Reworking a minibinder against the tube protein Hcp

The target is Hcp, the type VI secretion system tube protein, here from Neoroseomonas; Hcp rings stack into the tube of a bacterial injection machine. The structures and binding outcomes described here all come from a prediction model, and none was measured in a laboratory.

Target sequence: MAMASSGPGSESIYMCFGSVPGEARTTLQISNAPASGGWIKLSSCGFSGRVGHPQMTEAQSGFEGEVPPVRVTKVTDASSVGLLREALMGRFDTPVVIVFIRTGNSGPQEYIRLELEGCGIVEFGMEGAEERQTESYSIRCEQMTITTWRFSGTTRGAQSVTRLSNEAGGR

The site is built mostly from strands. One target stretch runs from Ser43 to Val51, another from Ala158 to Ser165. Between and around them lie hydrophobic residues such as Phe47, Phe100 and Leu114, and three arginines: Arg50, Arg150 and Arg163. The binder is a 68-residue minibinder. Its strand 4 pairs with the target around Val161 and Arg163, and its strand 5 pairs along Cys45 to Val51.

Starting design: MEKYIEFNGKKYKVLKETKKLLLLLGEADKETVDEIQKAYPGKNIITIFPDDEDDFDPDDVYFTLKIQ

Structure prediction before any mutation:
């Protein structure tokens, strides 16, 4: 299943990366959100992957069940030092939550939620121009839970959930 | 014949089950998927909104998210 943003302006993406401090303000009303100041504003977030291929041989059966890495981008801010430290230390035990927020008539609402377990940063990049630096990070995780919501107009309704794990079919 | 499983008072049509995958038709929350996972350890669990059934190929499952 694929989800795509339909345009600019009213949507935003936030990440909580373990205990790494973020700059986002407490006005976000996000379920199970950390205490004030734990969210990191993202410019983009994406991943793609394939599971359940009917023509795989037994020798191939384990490799397409791996959780795809999540690629994020952001403008440099106070969270950058903490994220870089995570990348350089190389630990793969961090919980990460990424939420996709749309603006509705009743205020901000989640429409996609990624809950990642056993995460670490496996690649990073920085690019600067005159007044702005942007950063990119690839996040590898052991398990990903994807929640999506249906909307009827501005009313959030039913959920669909996907859970992918590196341990699927392999152990 | 069609196969169904039941969790938390809801029936889910099983669209596909392999060693690594359990693909279900029906709305589910995280708590329900947690319970399904306990019954089907070692599988990726995917639930599909009923309205999306005709747009979905159970034999070749892709996930793509790209938001900017």
């Amino acid at each position: 299943m694929a989800m795509a943003s339909s345009g600019p302006g009213s949507e935003s993406i936030y990440m909580c990366f373990g205990s790494v401090p973020g700059e986002a303000r407490t006005t976000l009303q996000i379920s199970n959100a950390p205490a004030s100041g734990g969210w990191i504003k993202l410019s983009s977030c994406g991943f793609s992957g394939r599971v359940g291929h009917p023509q795989m041989t037994e020798a191939q059966s384990g490799f397409e069940g791996e959780v795809p890495p999540v690629r994020v981008t952001k403008v440099t801010d106070a969270s950058s030092v903490g994220l870089l430290r995570e990348a350089l230390m190389g630990r793969f035990d961090t919980p990460v939550v990424i939420v996709f927020i749309r603006t509705g008539n009743s205020g901000p609402q989640e429409y996609i939620r990624l809950e990642l377990e056993g995460c670490g940063i496996v690649e990073f990049g920085m690019e600067g121009a005159e007044e702005r630096q942007t950063e990119s990070y690839s996040i590898r995780c052991e398990q990903m839970t994807i929640t999506t919501w249906r909307f009827s107009g501005t009313t959030r309704g039913a959920q669909s959930v996907t859970r992918l794990s590196n341990e699927a079919g392999g152990r | 014949m069609e196969k169904y499983i039941e969790f938390n008072g809801k029936k889910y049509k099983v669209l596909k089950e392999t060693k690594k995958l359990l693909l279900l038709l029906g709305e589910a929350d995280k708590e329900t998927v947690d319970e399904i996972q306990k019954a089907y350890p070692g599988k990726n669990i995917i639930t599909i909104f009923p309205d999306d059934e005709d747009d979905f190929d159970p034999d070749d499952v892709y996930f793509t998210l790209k938001i900017q």

The starting design is the first current lead. Each mutant is built on the current lead and replaces it only by scoring above it.

Q: Glu27 sits in a binder loop and packs against the target's Ala158. What happens with p.Glu27Gln, which keeps the size but removes the charge?

A: The mutant scores below the current lead, which stays. Gln27 still packs against Ala158, so the contacts don't explain the drop. The lost negative charge is the obvious difference, but how it matters is unclear.

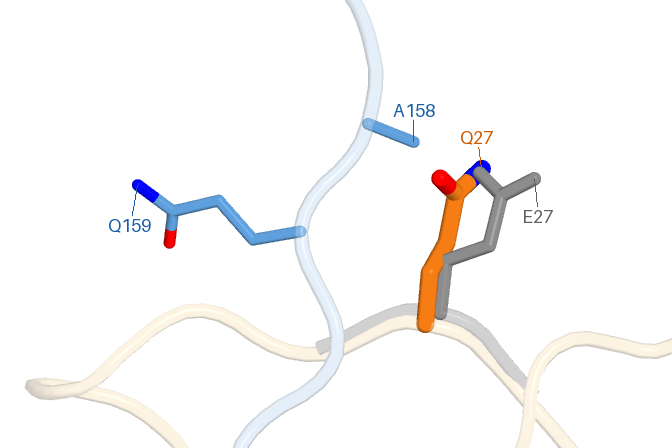
p.Glu27Gln beside the target's Ala158 and Gln159, with the old side chain gray, the new one orange and the target's residues blue. Throughout, dashed lines are the polar contacts of just the one model drawn; a bond that most other predictions lack is treated as absent in the text.

Q: Phe49, in the loop after strand 4, lies across the target's Arg150, Ala158, Gln159 and Ser160. Can a polar side chain take its place, as in p.Phe49Gln?

A: This mutation is expected to reduce affinity, and the lead is unchanged. Gln49 keeps Ala158 and Gln159, and its backbone hydrogen-bonds to Ser160, but the packing on Arg150 is gone. Contacts made by the binder's Ala28, Lys30 and Thr47 also disappear. Probably the smaller, polar side chain covers this patch less well than an aromatic ring.

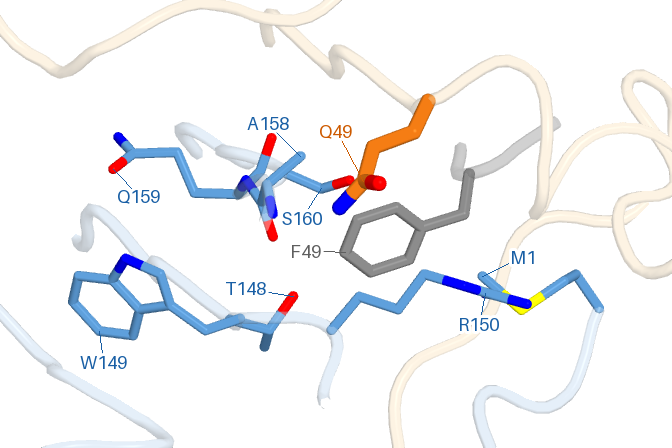
p.Phe49Gln near the target's Trp149, Arg150, Ala158, Gln159 and Ser160.

Q: Asp52, on the binder's helix 2, forms a salt bridge with the target's Arg150. Does p.Asp52Ser, which gives up the charge, change the prediction?

A: Hardly: the mutant scores level with the current lead, which is kept. Ser52 makes a hydrogen bond to Arg150 instead, and that polar contact may be enough here.

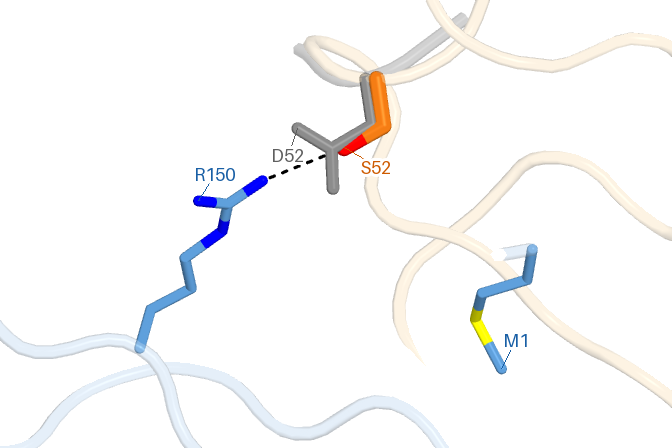
p.Asp52Ser facing the target's Arg150, with Met1 also drawn.

Q: Ala28, a loop residue, pairs backbone to backbone with the target's Gln159, while its methyl group adds no listed contact. What does p.Ala28Ser do?

A: It is expected to enhance affinity, and the mutant becomes the current lead, so Ser28 is carried forward. The backbone pairing stays, and the new side chain hydrogen-bonds to the backbone of the target's Val161. That extra bond is the likely reason.

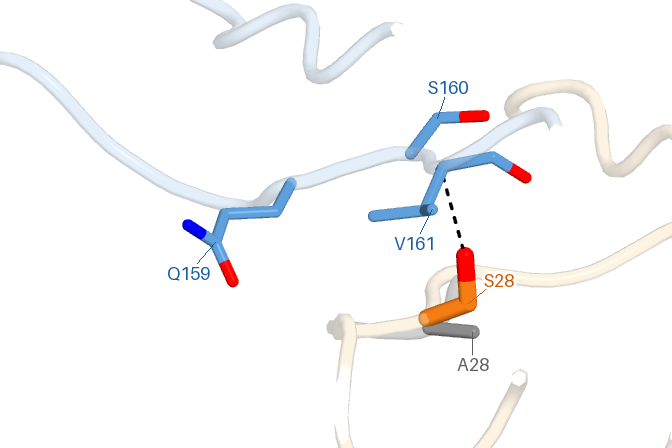
p.Ala28Ser with the target's Gln159, Ser160 and Val161.

Q: Two mutations come together in p.Asn44Tyr/p.Phe49Lys. Asn44, on strand 4, packs on the target's Leu164 and hydrogen-bonds to the backbone of Ser165; Phe49 now covers Trp149 as well as Arg150, Ala158, Gln159 and Ser160. How does the pair fare?

A: It scores far below the current lead, which stays. Tyr44 packs on Val51 and Leu164 and bonds to the backbone of Glu66, losing Ser165. Lys49 only grazes Arg150 and Ser160, and the binder's Thr47 loses its bonds to Ser160. The shares can't be separated, but putting a positive lysine near Arg150 in place of an aromatic ring is a plausible part of the cost.

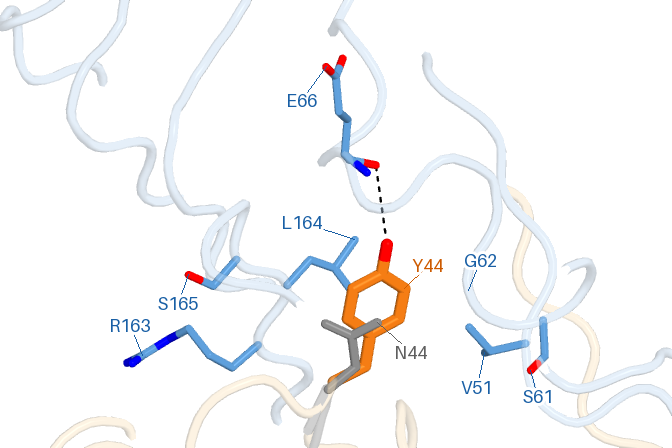
p.Asn44Tyr near the target's Val51, Glu66, Leu164 and Ser165.

Q: Leu65, on strand 5, pairs with the backbone of the target's Phe47 and packs on Phe47, Phe100 and Leu114. Is there room for a ring, as in p.Leu65Phe?

A: The mutant scores about level, so the lead stands. Phe65 keeps every one of those contacts and adds Ile112. One hydrophobic side chain seems to serve this greasy pocket as well as the other.

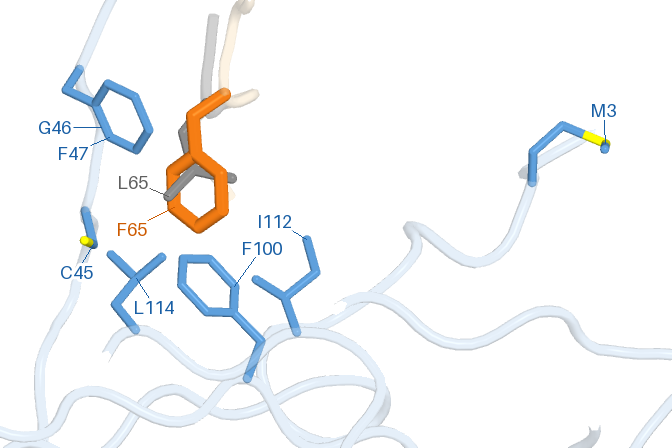
p.Leu65Phe among the target's Phe47, Phe100, Ile112 and Leu114.

Q: Asp34, on helix 1, forms a salt bridge with the target's Arg163. What if p.Asp34Asn leaves the shape but takes the charge?

A: The prediction barely moves, and Asp34 remains in the lead. Asn34 hydrogen-bonds to Arg163, which may make up for the missing salt bridge.

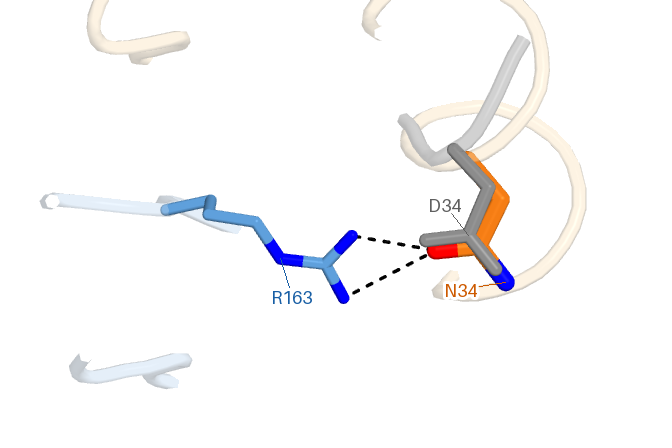
p.Asp34Asn and the target's Arg163.

Q: p.Ser28Ala/p.Asp60Lys removes the side chain that bonds to the target's Val161 backbone, and swaps a loop aspartate, salt-bridged to the target's Arg50, for a lysine. Where does that leave the binder?

A: Far below the current lead, which is kept. Ala28 retains only its backbone pairing with Gln159, while Lys60 grazes Val51 and Gly52. The pairing between the binder's Leu65 and the target's Phe47 is lost too. The earlier serine mutant suggests that Ala28 accounts for some of the fall; a positive charge near Arg50 may add to it, though Lys60 is not tested alone.

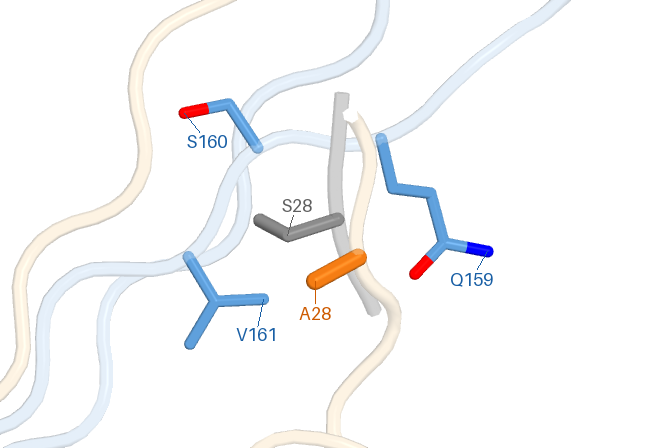
p.Ser28Ala with the target's Gln159, Ser160 and Val161.

Q: Next is p.Tyr62Ala/p.Ile67Thr, both on strand 5. Tyr62 packs on the target's Arg50, and Ile67 has only slight contact with Ser43, Ser44 and Cys45. Does trimming both matter?

A: Not noticeably: the mutant scores level, and neither mutation is kept. Ala62 pairs through its backbone with the target's Met1 and Ala2. Thr67 packs on Ile13 and Phe100, and its side chain bonds to the backbone of Cys45. These gains may offset the lost tyrosine packing, but the pair can't be split.

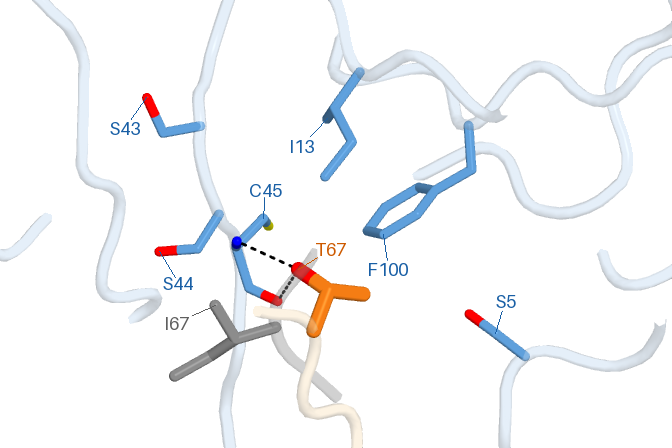
p.Ile67Thr near the target's Ile13, Ser44, Cys45 and Phe100.

Q: Phe63, mid-strand 5, pairs with the backbone of the target's Gly49 and packs on Ile146 and Thr162. Would a flexible chain do, as in p.Phe63Met?

A: It does about as well, and Phe63 stays in the lead. Met63 holds the Gly49 pairing and Thr162, and trades Ile146 for Phe47. Swapping one hydrophobic contact for another probably explains the even result.

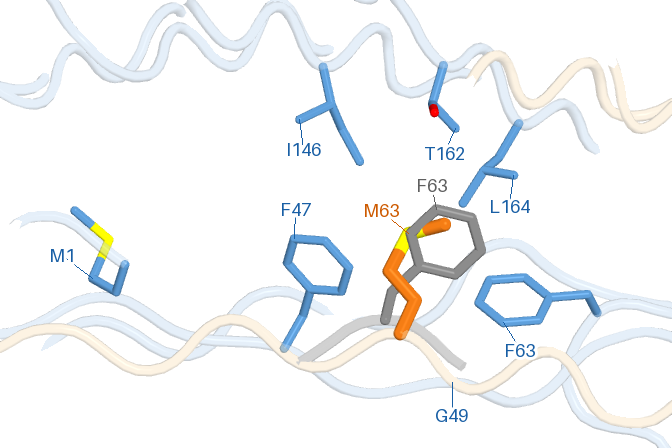
p.Phe63Met with the target's Phe47, Gly49, Ile146 and Thr162.

Q: p.Phe63Leu/p.Ile67Val changes the same strand at two places. Phe63 touches Gly49, Ile146 and Thr162 on the target, and Ile67 grazes Ser43, Ser44 and Cys45. What do two smaller hydrophobic residues bring?

A: The mutant scores above the current lead and replaces it, so Leu63 and Val67 are both carried forward. Leu63 keeps the Gly49 pairing and packs on Val51 and Leu164. Val67 packs on Ile13 and Phe100 and pairs with the backbone of Cys45. Better hydrophobic packing is a likely reason, but the gain belongs to the pair, not to either mutation.

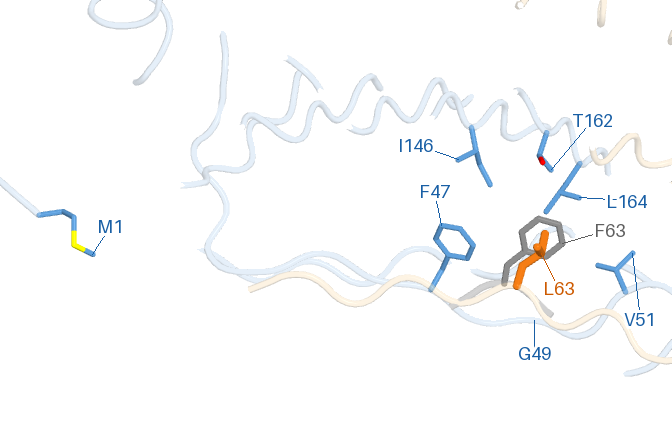
p.Phe63Leu with the target's Gly49, Val51, Ile146, Thr162 and Leu164.

Q: In p.Asp29Glu/p.Ile45Val, the loop residue Asp29 grazes the target's Gln159 and Val161, and Ile45, on strand 4, pairs with the backbone of Arg163. Do these conservative swaps shift anything?

A: The score is about the same, and the lead is unchanged. Glu29 packs on Gln159, and Val45 keeps its pairing with Arg163. Charge and hydrophobic character are both preserved, which fits the flat result.

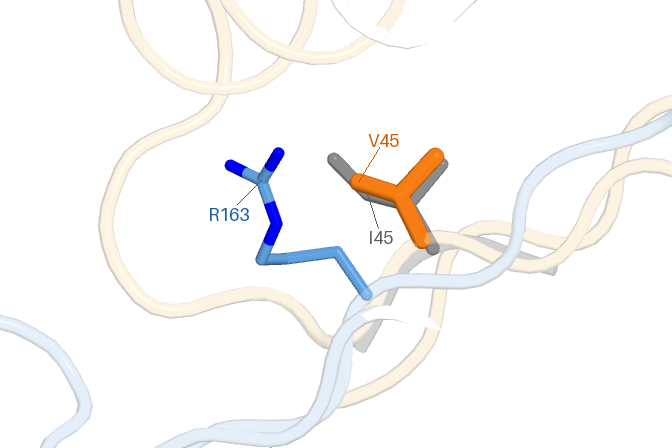
p.Ile45Val and the target's Arg163.

Q: Leu63 now pairs with the target's Gly49 and packs on Val51 and Leu164. Does the branched isomer in p.Leu63Ile suit the spot differently?

A: No clear difference appears, and Leu63 stays. Ile63 keeps all of those contacts and adds Phe47. The two side chains match in size and greasiness, so a similar score is unsurprising.

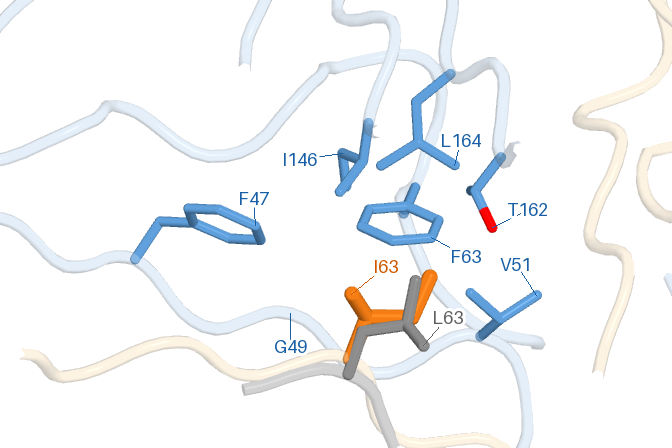
p.Leu63Ile near the target's Phe47, Gly49, Val51 and Leu164.

Q: Ile45's only listed contact is the backbone pairing with the target's Arg163. Can its side chain be cut down to a small polar one, p.Ile45Ser?

A: This mutation is expected to reduce affinity greatly, and the lead stays. The binder shifts on the target, the Arg163 pairing goes, and Ser45 only brushes the target's Phe63, Arg163 and Leu164. The salt bridge from the binder's Lys30 to Glu115 is lost as well. Losing hydrophobic bulk is the likely trigger, though the lead's contacts don't show why it matters so much.

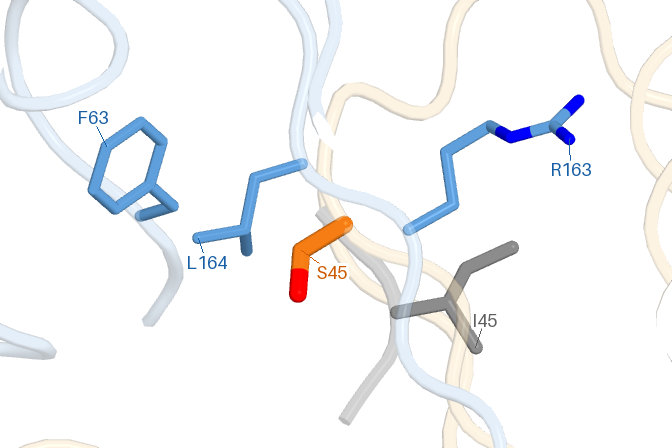
p.Ile45Ser near the target's Phe63, Arg163 and Leu164.

Q: Ile48, near the end of strand 4, has only a slight contact with the target's Ser160. Is p.Ile48Leu any different?

A: The mutant scores level with the current lead, which is kept. Leu48 has the same slight contact, so there is little at the interface to change.

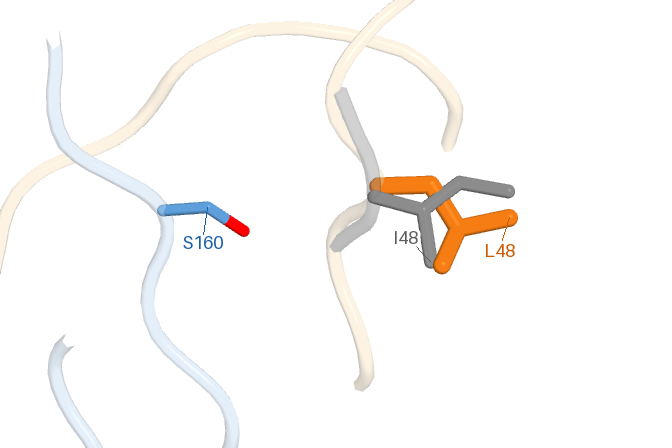
p.Ile48Leu and the target's Ser160.

Q: Leu65 comes up again with p.Leu65Met. It still pairs with the target's Phe47 and packs on Phe47, Phe100 and Leu114. Does an unbranched side chain fit?

A: About equally well, so the lead holds. Met65 keeps the pairing, Phe47 and Phe100, and exchanges Leu114 for Ile112. The pocket again appears to accept a different hydrophobic shape.

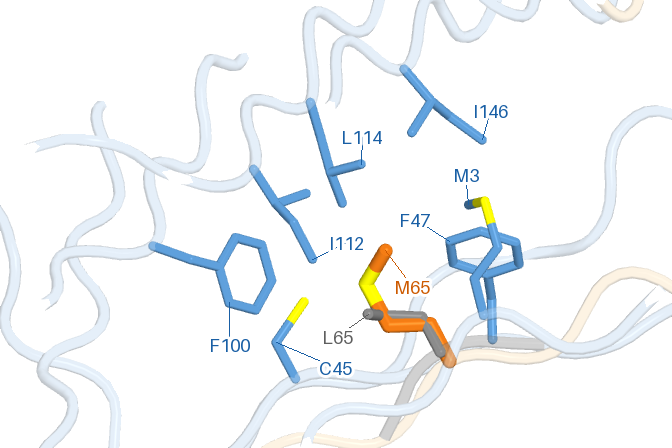
p.Leu65Met among the target's Phe47, Phe100, Ile112 and Leu114.

The best design overall is therefore the starting design plus p.Ala28Ser/p.Phe63Leu/p.Ile67Val. It scores far above the start.

Final design: MEKYIEFNGKKYKVLKETKKLLLLLGESDKETVDEIQKAYPGKNIITIFPDDEDDFDPDDVYLTLKVQ

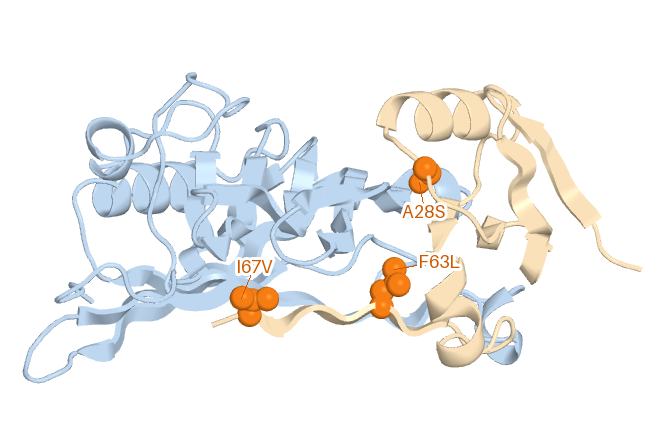
The whole final complex, with the target pale blue, the binder pale orange and the side chains that differ from the start shown as orange spheres.

What does this target want from a binder? The predictions favor two strands that pair with it, carrying mostly hydrophobic side chains. On strand 5, position 65 accepts Leu, Phe or Met alike. Position 63 is also tolerant among hydrophobic residues, and Leu63 with Val67 is the favored combination, though their shares are unknown. On strand 4, position 45 should stay hydrophobic: Ser is heavily penalized, while Val, tried alongside another mutation, is not.

Position 49 favors the aromatic Phe over the polar Gln, and Lys fares badly there in a double mutant. Position 28 favors Ser, whose side chain reaches the target's backbone at Val161.

Around the target's arginines, polar partners suit best. Asp34 and Asp52 can each give way to a neutral residue that still hydrogen-bonds. Asp60 is best left acidic, since Lys appears only in a poor double mutant, a warning rather than proof. Glu27 is also favored over Gln, for reasons the contacts don't reveal. Above all, the predictions advise against polar replacements at positions 45 and 49, and against new positive charges beside the arginines.